Reading side-chain swaps in an antibody Fv against acyl carrier protein

A lone arginine stood out on this face of bacterial acyl carrier protein, the only basic residue in a mostly helical site crowded with glutamates and aspartates. The binder facing it was an antibody Fv. Every structure here was predicted, and every statement about binding was inferred from those models, with nothing measured.

Target sequence: MADIETRVKEIIAEQLKVDDVANVTNEASFIDDLGADSLDTVQLIMELESEFDIEIPDEESTKIKTVQDAIDFIKANAK

Starting Fv: VH: QVQLQESGPGLVAPSQSLSITCTVSGFPLSRYELNWVRQPPGKGLEWLGMILLQGDTGYNSALKSRLSISKDNSKSQVFLKMNSLHTDDTARYYCARSGMASFPYWGQGTTLTVSS VL: DIVLTQSPASLSASVGETVTITCRASGNIGVSLAWYQQKQGKSPQLLVYYTDNLADGVPSRFSGSGSGTQYSLKINSLQPEDFGSYYCQHSGRYLATFGGGTKLEIK

Binder residues carry H: or L: for the heavy or light chain, and target residues have no prefix. Numbering is sequential along each chain, not an antibody scheme. Each candidate was made from the parent, meaning the best design up to that point.

Candidate 1 combined S to Y at position L:32 with A to S at position L:96. The serine had hydrogen-bonded to E10, while the alanine had no steady contact. Predicted binding was far weaker, and the Fv could not be placed reliably. Crowding by the larger tyrosine was one possible cause.

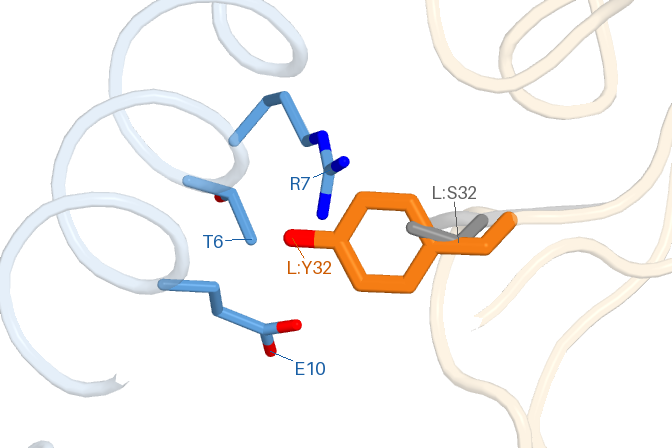
S to Y at position L:32 near T6, R7 and E10, with the old side chain gray, the new one orange and target residues blue. Each close-up shows one of several predicted models, with close polar atoms joined by dashes; the text counts only contacts that most of the models share.

Candidate 2 swapped R to I at position H:97 and Y to F at position L:50. The arginine had formed a salt bridge with D53, and the tyrosine had rested against D3, R7 and F52 while hydrogen-bonding to E51. The pair was predicted to be strongly deleterious. No dependable pose emerged, perhaps because neither replacement could supply the polar interaction it removed.

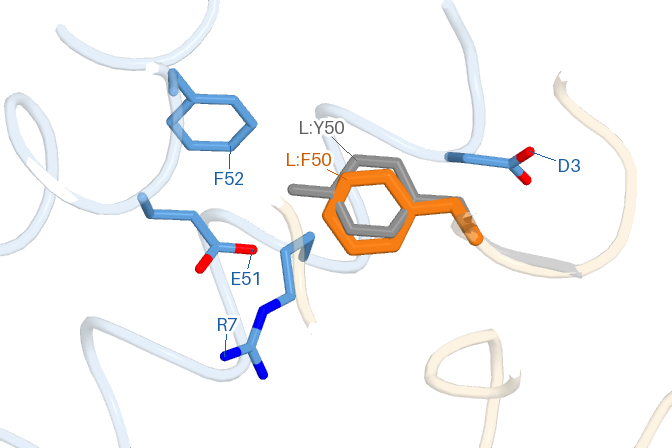
Y to F at position L:50, laid onto the parent's pose, with D3, R7, E51 and F52.

Candidate 3 carried A to S at position H:101 and V to D at position L:31. The alanine had touched R7 and bonded to E51 through its backbone, and the valine had leaned on T6. Predicted affinity was much lower, with no trustworthy geometry to inspect. Making two small nonpolar contacts polar, one of them acidic, may have suited this surface poorly.

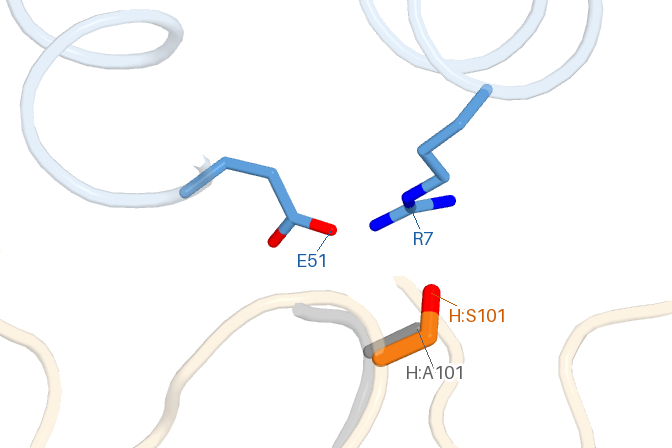
A to S at position H:101, overlaid on the parent's pose beside R7 and E51.

Candidate 4 changed those same two residues, A to K at position H:101 and V to N at position L:31, and added R to E at position H:31. That arginine had paired with E49 and made a backbone hydrogen bond to S50. This Fv was predicted to bind far worse and had no reliable placement. Repulsion from E49 or lack of room for lysine could have contributed.

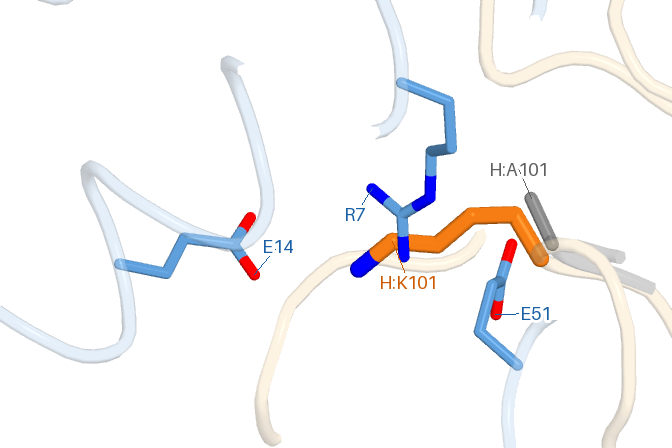
A to K at position H:101, placed on the parent's pose with R7, E14 and E51.

Candidate 5 made one swap, E to K at position H:33 in CDR-H1, where the glutamate had sat close to the similarly charged E47. It was predicted to be beneficial and became the parent. H:K33 formed a salt bridge with E47, so turning repulsion into attraction probably explained the gain. That apparently outweighed L:R93 giving up its own bridge to E47 and some lost packing by H:L53 and H:M100.

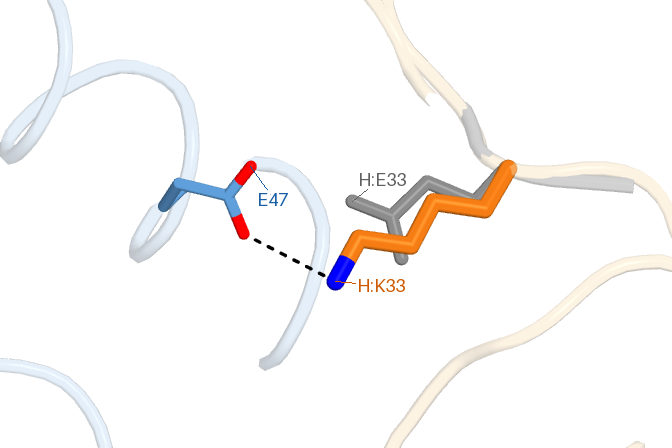
E to K at position H:33 beside E47.

Candidate 6 brought together Q to F at position H:54, S to Y at position L:32 and R to F at position L:93. The glutamine had only grazed M46, the serine had bonded to E10, and the arginine had packed and hydrogen-bonded with E14 and Q15. Predicted binding was weaker. Yet H:F54 covered Q43 and M46, L:F93 met I11, E14 and E47, and L:Y32 bonded to E10 and the backbone of T6 and R7. L:V31 lost T6, but otherwise the contacts offered little explanation.

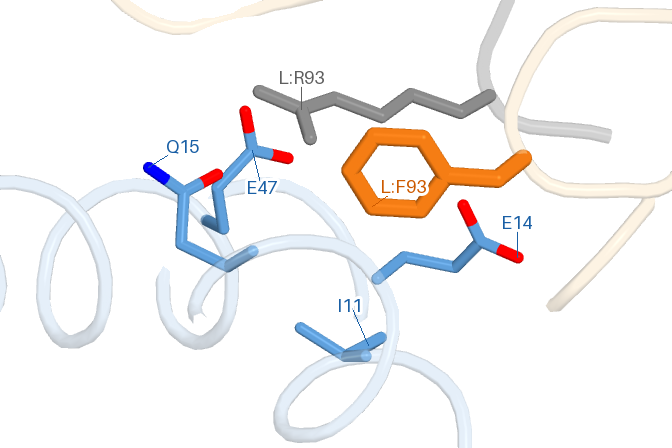
R to F at position L:93 with I11, E14, Q15 and E47.

Candidate 7 repeated Q to F at position H:54 and R to F at position L:93 from the same parent, leaving L:S32 alone. Predicted affinity was higher, and both swaps were carried forward. H:F54 lay against Q43 and M46, and L:F93 against E14 and E47. The rings plausibly buried methionine and the carbon stretches of polar side chains, though their contributions could not be separated. Comparison with candidate 6 did isolate L:Y32 as a predicted liability, despite its hydrogen bonds.

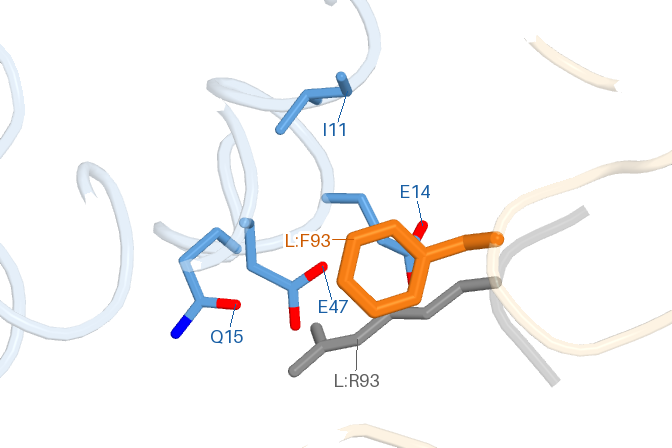
R to F at position L:93 in candidate 7, with I11, E14, Q15 and E47.

Candidate 8 swapped G to S at position L:92, a CDR-L3 residue that had only brushed R7. The change was predicted to be neutral and was not kept. Serine remained just as peripheral, which likely explained the indifference.

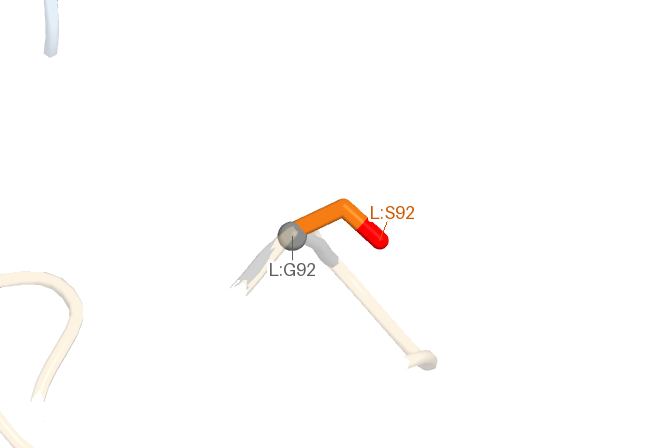
G to S at position L:92, with no target residue near enough to draw.

Candidate 9 paired S to R at position L:32 with F to Y at position L:93. In this parent the serine scarcely reached R7 and E10, while the phenylalanine contacted E14 and E47. Predicted binding was much weaker. L:R32 gained a salt bridge to E10, but L:Y93 kept only E14, and L:Y50 lost D3 and F52. Bulk at L:32 or the added hydroxyl may have unsettled the light chain's fit.

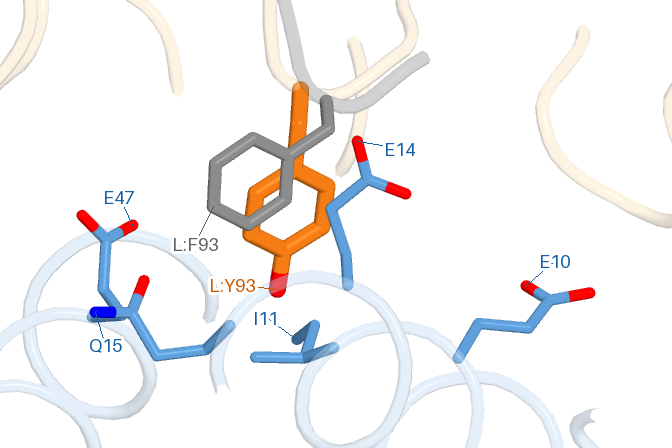
F to Y at position L:93 among E10, I11, E14, Q15 and E47.

Candidate 10 introduced Y to R at position H:32, L to K at position H:52 and S to N at position L:32. The tyrosine had touched S50 and D53, hydrogen-bonding to the latter; the leucine had no steady partner, and the serine was marginal. This candidate was predicted to bind better, so all three entered the parent. H:R32 kept S50 and formed a salt bridge with D53, L:N32 bonded to E10, and L:F93 traded E47 for R7, E10 and I11. H:K52 still made no steady contact. Better charge matching and light-chain packing were likely reasons, but no swap could be credited alone.

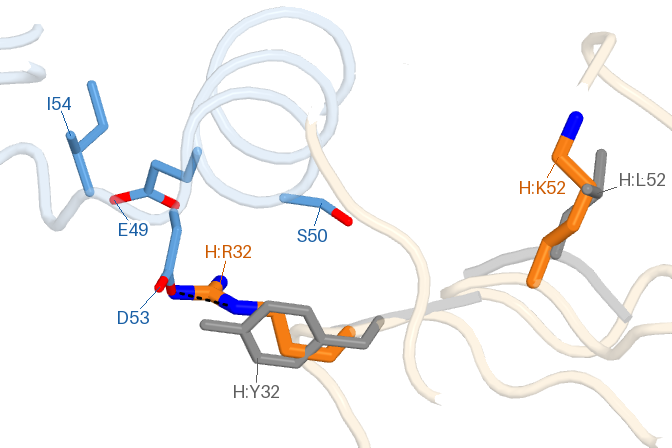
Y to R at position H:32 and L to K at position H:52, with E49, S50, D53 and I54.

Candidate 11 tried V to S at position L:31 and F to L at position L:93. The valine had contacted D3 and T6, and the ring had spanned R7, E10, I11 and E14. Predicted affinity was far lower. L:S31 hydrogen-bonded to D3 but missed T6, and L:L93 reached only I11 and E14, suggesting that the smaller side chains covered too little of the helix.

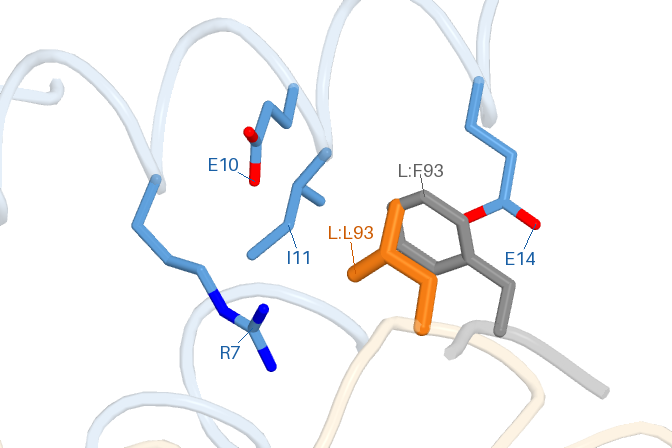
F to L at position L:93 with R7, E10, I11 and E14.

Candidate 12 swapped L to I at position H:53, which had sat against M46, E47 and S50. Predicted binding was about the same, and the parent stayed. Isoleucine retained M46 and E47, so the S50 contact seemed dispensable.

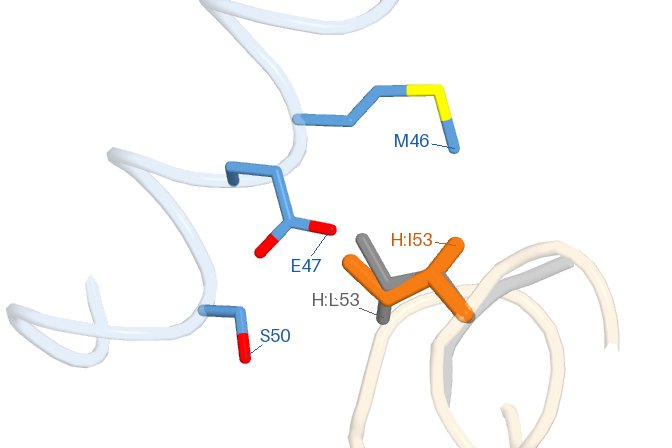
L to I at position H:53 beside M46, E47 and S50.

Candidate 13 combined R to L at position H:31, K to H at position H:33 and L to R at position H:53. The first two residues had bridged to E49 and E47 respectively, and the leucine had covered M46, E47 and S50. The set was predicted to be strongly deleterious. H:R53 took over E49, but H:H33 offered E47 a hydrogen bond in place of a salt bridge, H:F54 lost Q43 and L:F93 lost E10. Replacing lysine with mostly uncharged histidine was a plausible part of the cost.

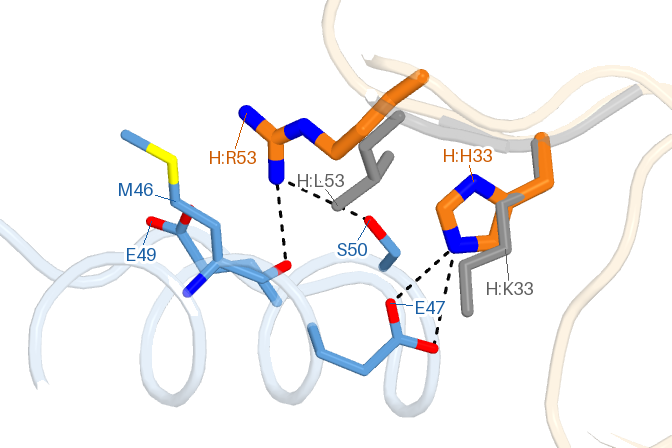
L to R at position H:53 and K to H at position H:33, with M46, E47, E49 and S50.

Candidate 14 made Y to N at position L:50 and Y to F at position L:94. The former had engaged D3, R7, E51 and F52, whereas the latter hardly met E14. It was predicted to bind much worse. L:N50 touched only A2, several neighbours lost contacts, and L:F94 stayed on the fringe. Losing the L:50 ring, which had spanned two helices, looked the likelier cause.

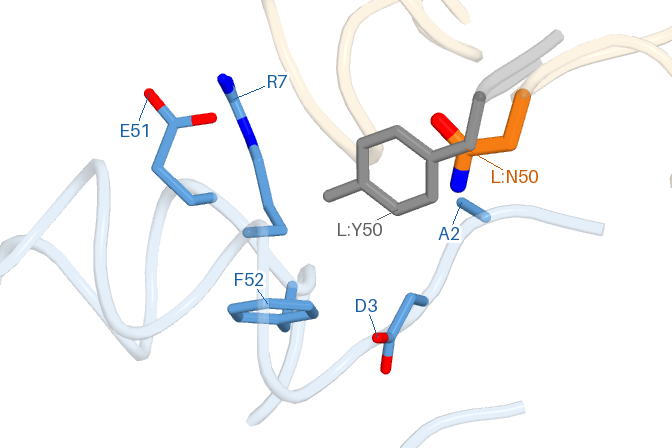
Y to N at position L:50 with A2, D3, R7, E51 and F52.

Candidate 15 changed R to H at position H:31, the salt-bridge partner of E49. Predicted affinity was essentially unchanged, and arginine was retained. Histidine settled against M46 instead, implying that the bridge was either modest in value or replaceable by packing.

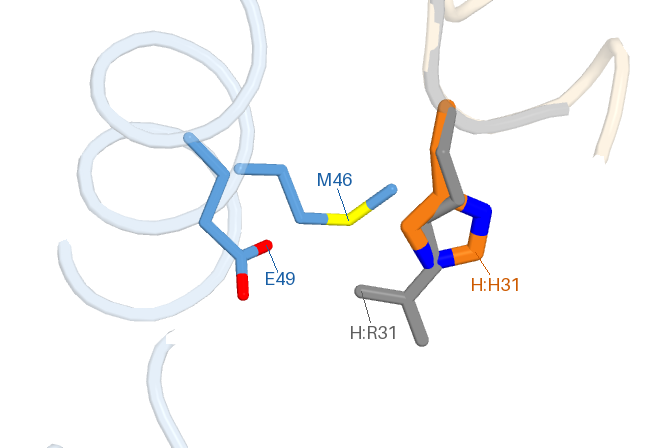
R to H at position H:31 near M46 and E49.

Candidate 16 carried R to K at position H:32, Y to V at framework position L:49 and F to M at position L:93. The arginine had engaged S50 and D53, the tyrosine nothing consistently, and the phenylalanine R7, E10, I11 and E14. Binding was predicted to be far weaker. H:K32 kept the D53 bridge but lost S50, and L:M93 held only I11 and E14. Thinner packing was a reasonable explanation, though an indirect framework effect remained possible.

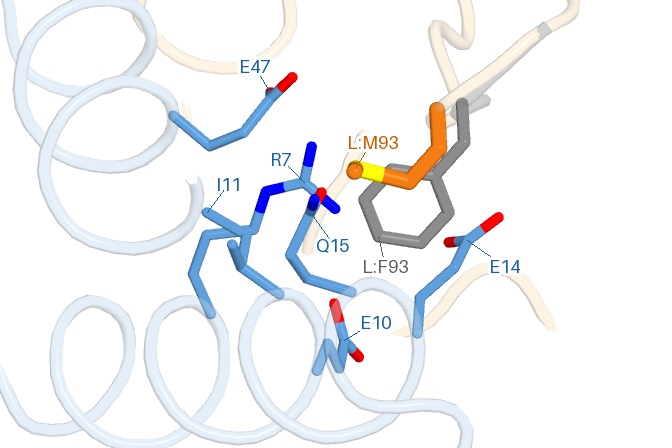
F to M at position L:93 with R7, E10, I11, E14, Q15 and E47.

Candidate 17 swapped R to N at position H:31, L to E at position H:53 and N to E at position L:32. These residues had supplied the E49 bridge, the packing around M46 and the E10 hydrogen bond, respectively. The combination was predicted to be deleterious. H:N31 made only glancing contact, H:E53 bonded to S50 but approached E47, and L:E32 paired with R7 while sitting near E10. Repulsion from those acids probably outweighed reaching the lone arginine.

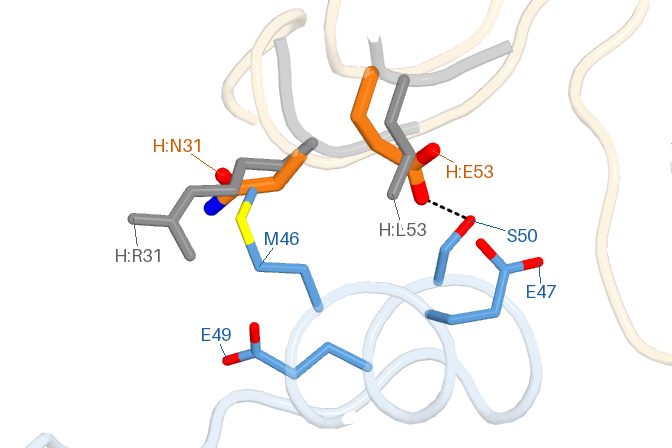
L to E at position H:53 and R to N at position H:31, with M46, E47, E49 and S50.

Candidate 18 made F to R at position H:54 and F to L at position L:93. One ring had covered Q43 and M46, the other R7, E10, I11 and E14. Predicted affinity was much lower. H:R54 kept only Q43 and L:L93 only E14, suggesting that extra positive charge could not replace the lost packing.

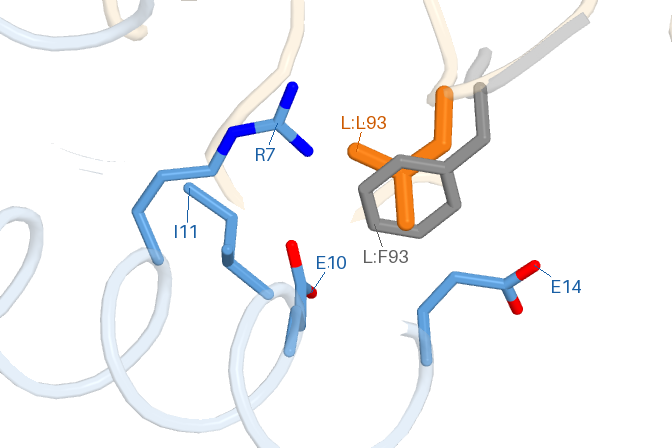
F to L at position L:93 in candidate 18, with R7, E10, I11 and E14.

The best design overall was candidate 10, predicted to bind far better than the starting Fv, with a confidently modelled interface. It carried H:R32, H:K33, H:K52, H:F54, L:N32 and L:F93.

Final Fv: VH: QVQLQESGPGLVAPSQSLSITCTVSGFPLSRRKLNWVRQPPGKGLEWLGMIKLFGDTGYNSALKSRLSISKDNSKSQVFLKMNSLHTDDTARYYCARSGMASFPYWGQGTTLTVSS VL: DIVLTQSPASLSASVGETVTITCRASGNIGVNLAWYQQKQGKSPQLLVYYTDNLADGVPSRFSGSGSGTQYSLKINSLQPEDFGSYYCQHSGFYLATFGGGTKLEIK

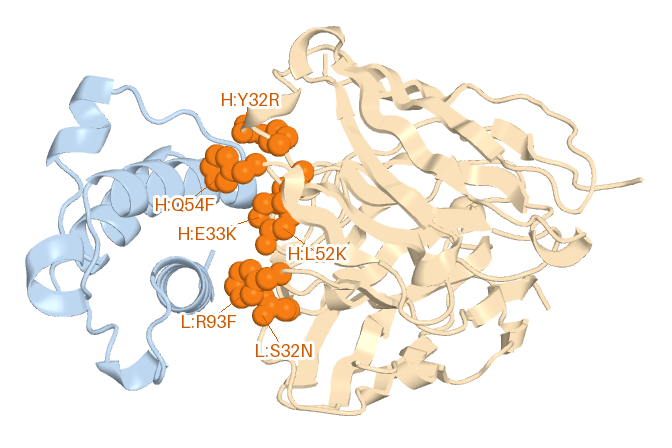
The whole final complex, with the target pale blue, the binder pale orange and side chains that differ from the start as orange spheres.

For this target, the predictions favored positive charges placed against specific acids. Lysine at H:33 facing E47 had the clearest support, and arginines at H:32 and H:97 shared D53. They also favored aromatic packing, with phenylalanine at H:54 over Q43 and M46, phenylalanine at L:93 along the first helix, and tyrosine at L:50 reaching from D3 and R7 to E51 and F52. Leucine or isoleucine suited H:53, and a compact hydrogen-bonding residue suited L:32, while the backbone of H:M100 and H:A101 held E51. H:31 tolerated histidine and L:92 serine.

The predictions disfavored tyrosine at L:32 and acidic side chains near E47 or E10. Every candidate that replaced L:F93, L:Y50, L:V31 or H:A101 was also predicted to bind far worse, although those swaps always came with others, so their individual costs remained uncertain.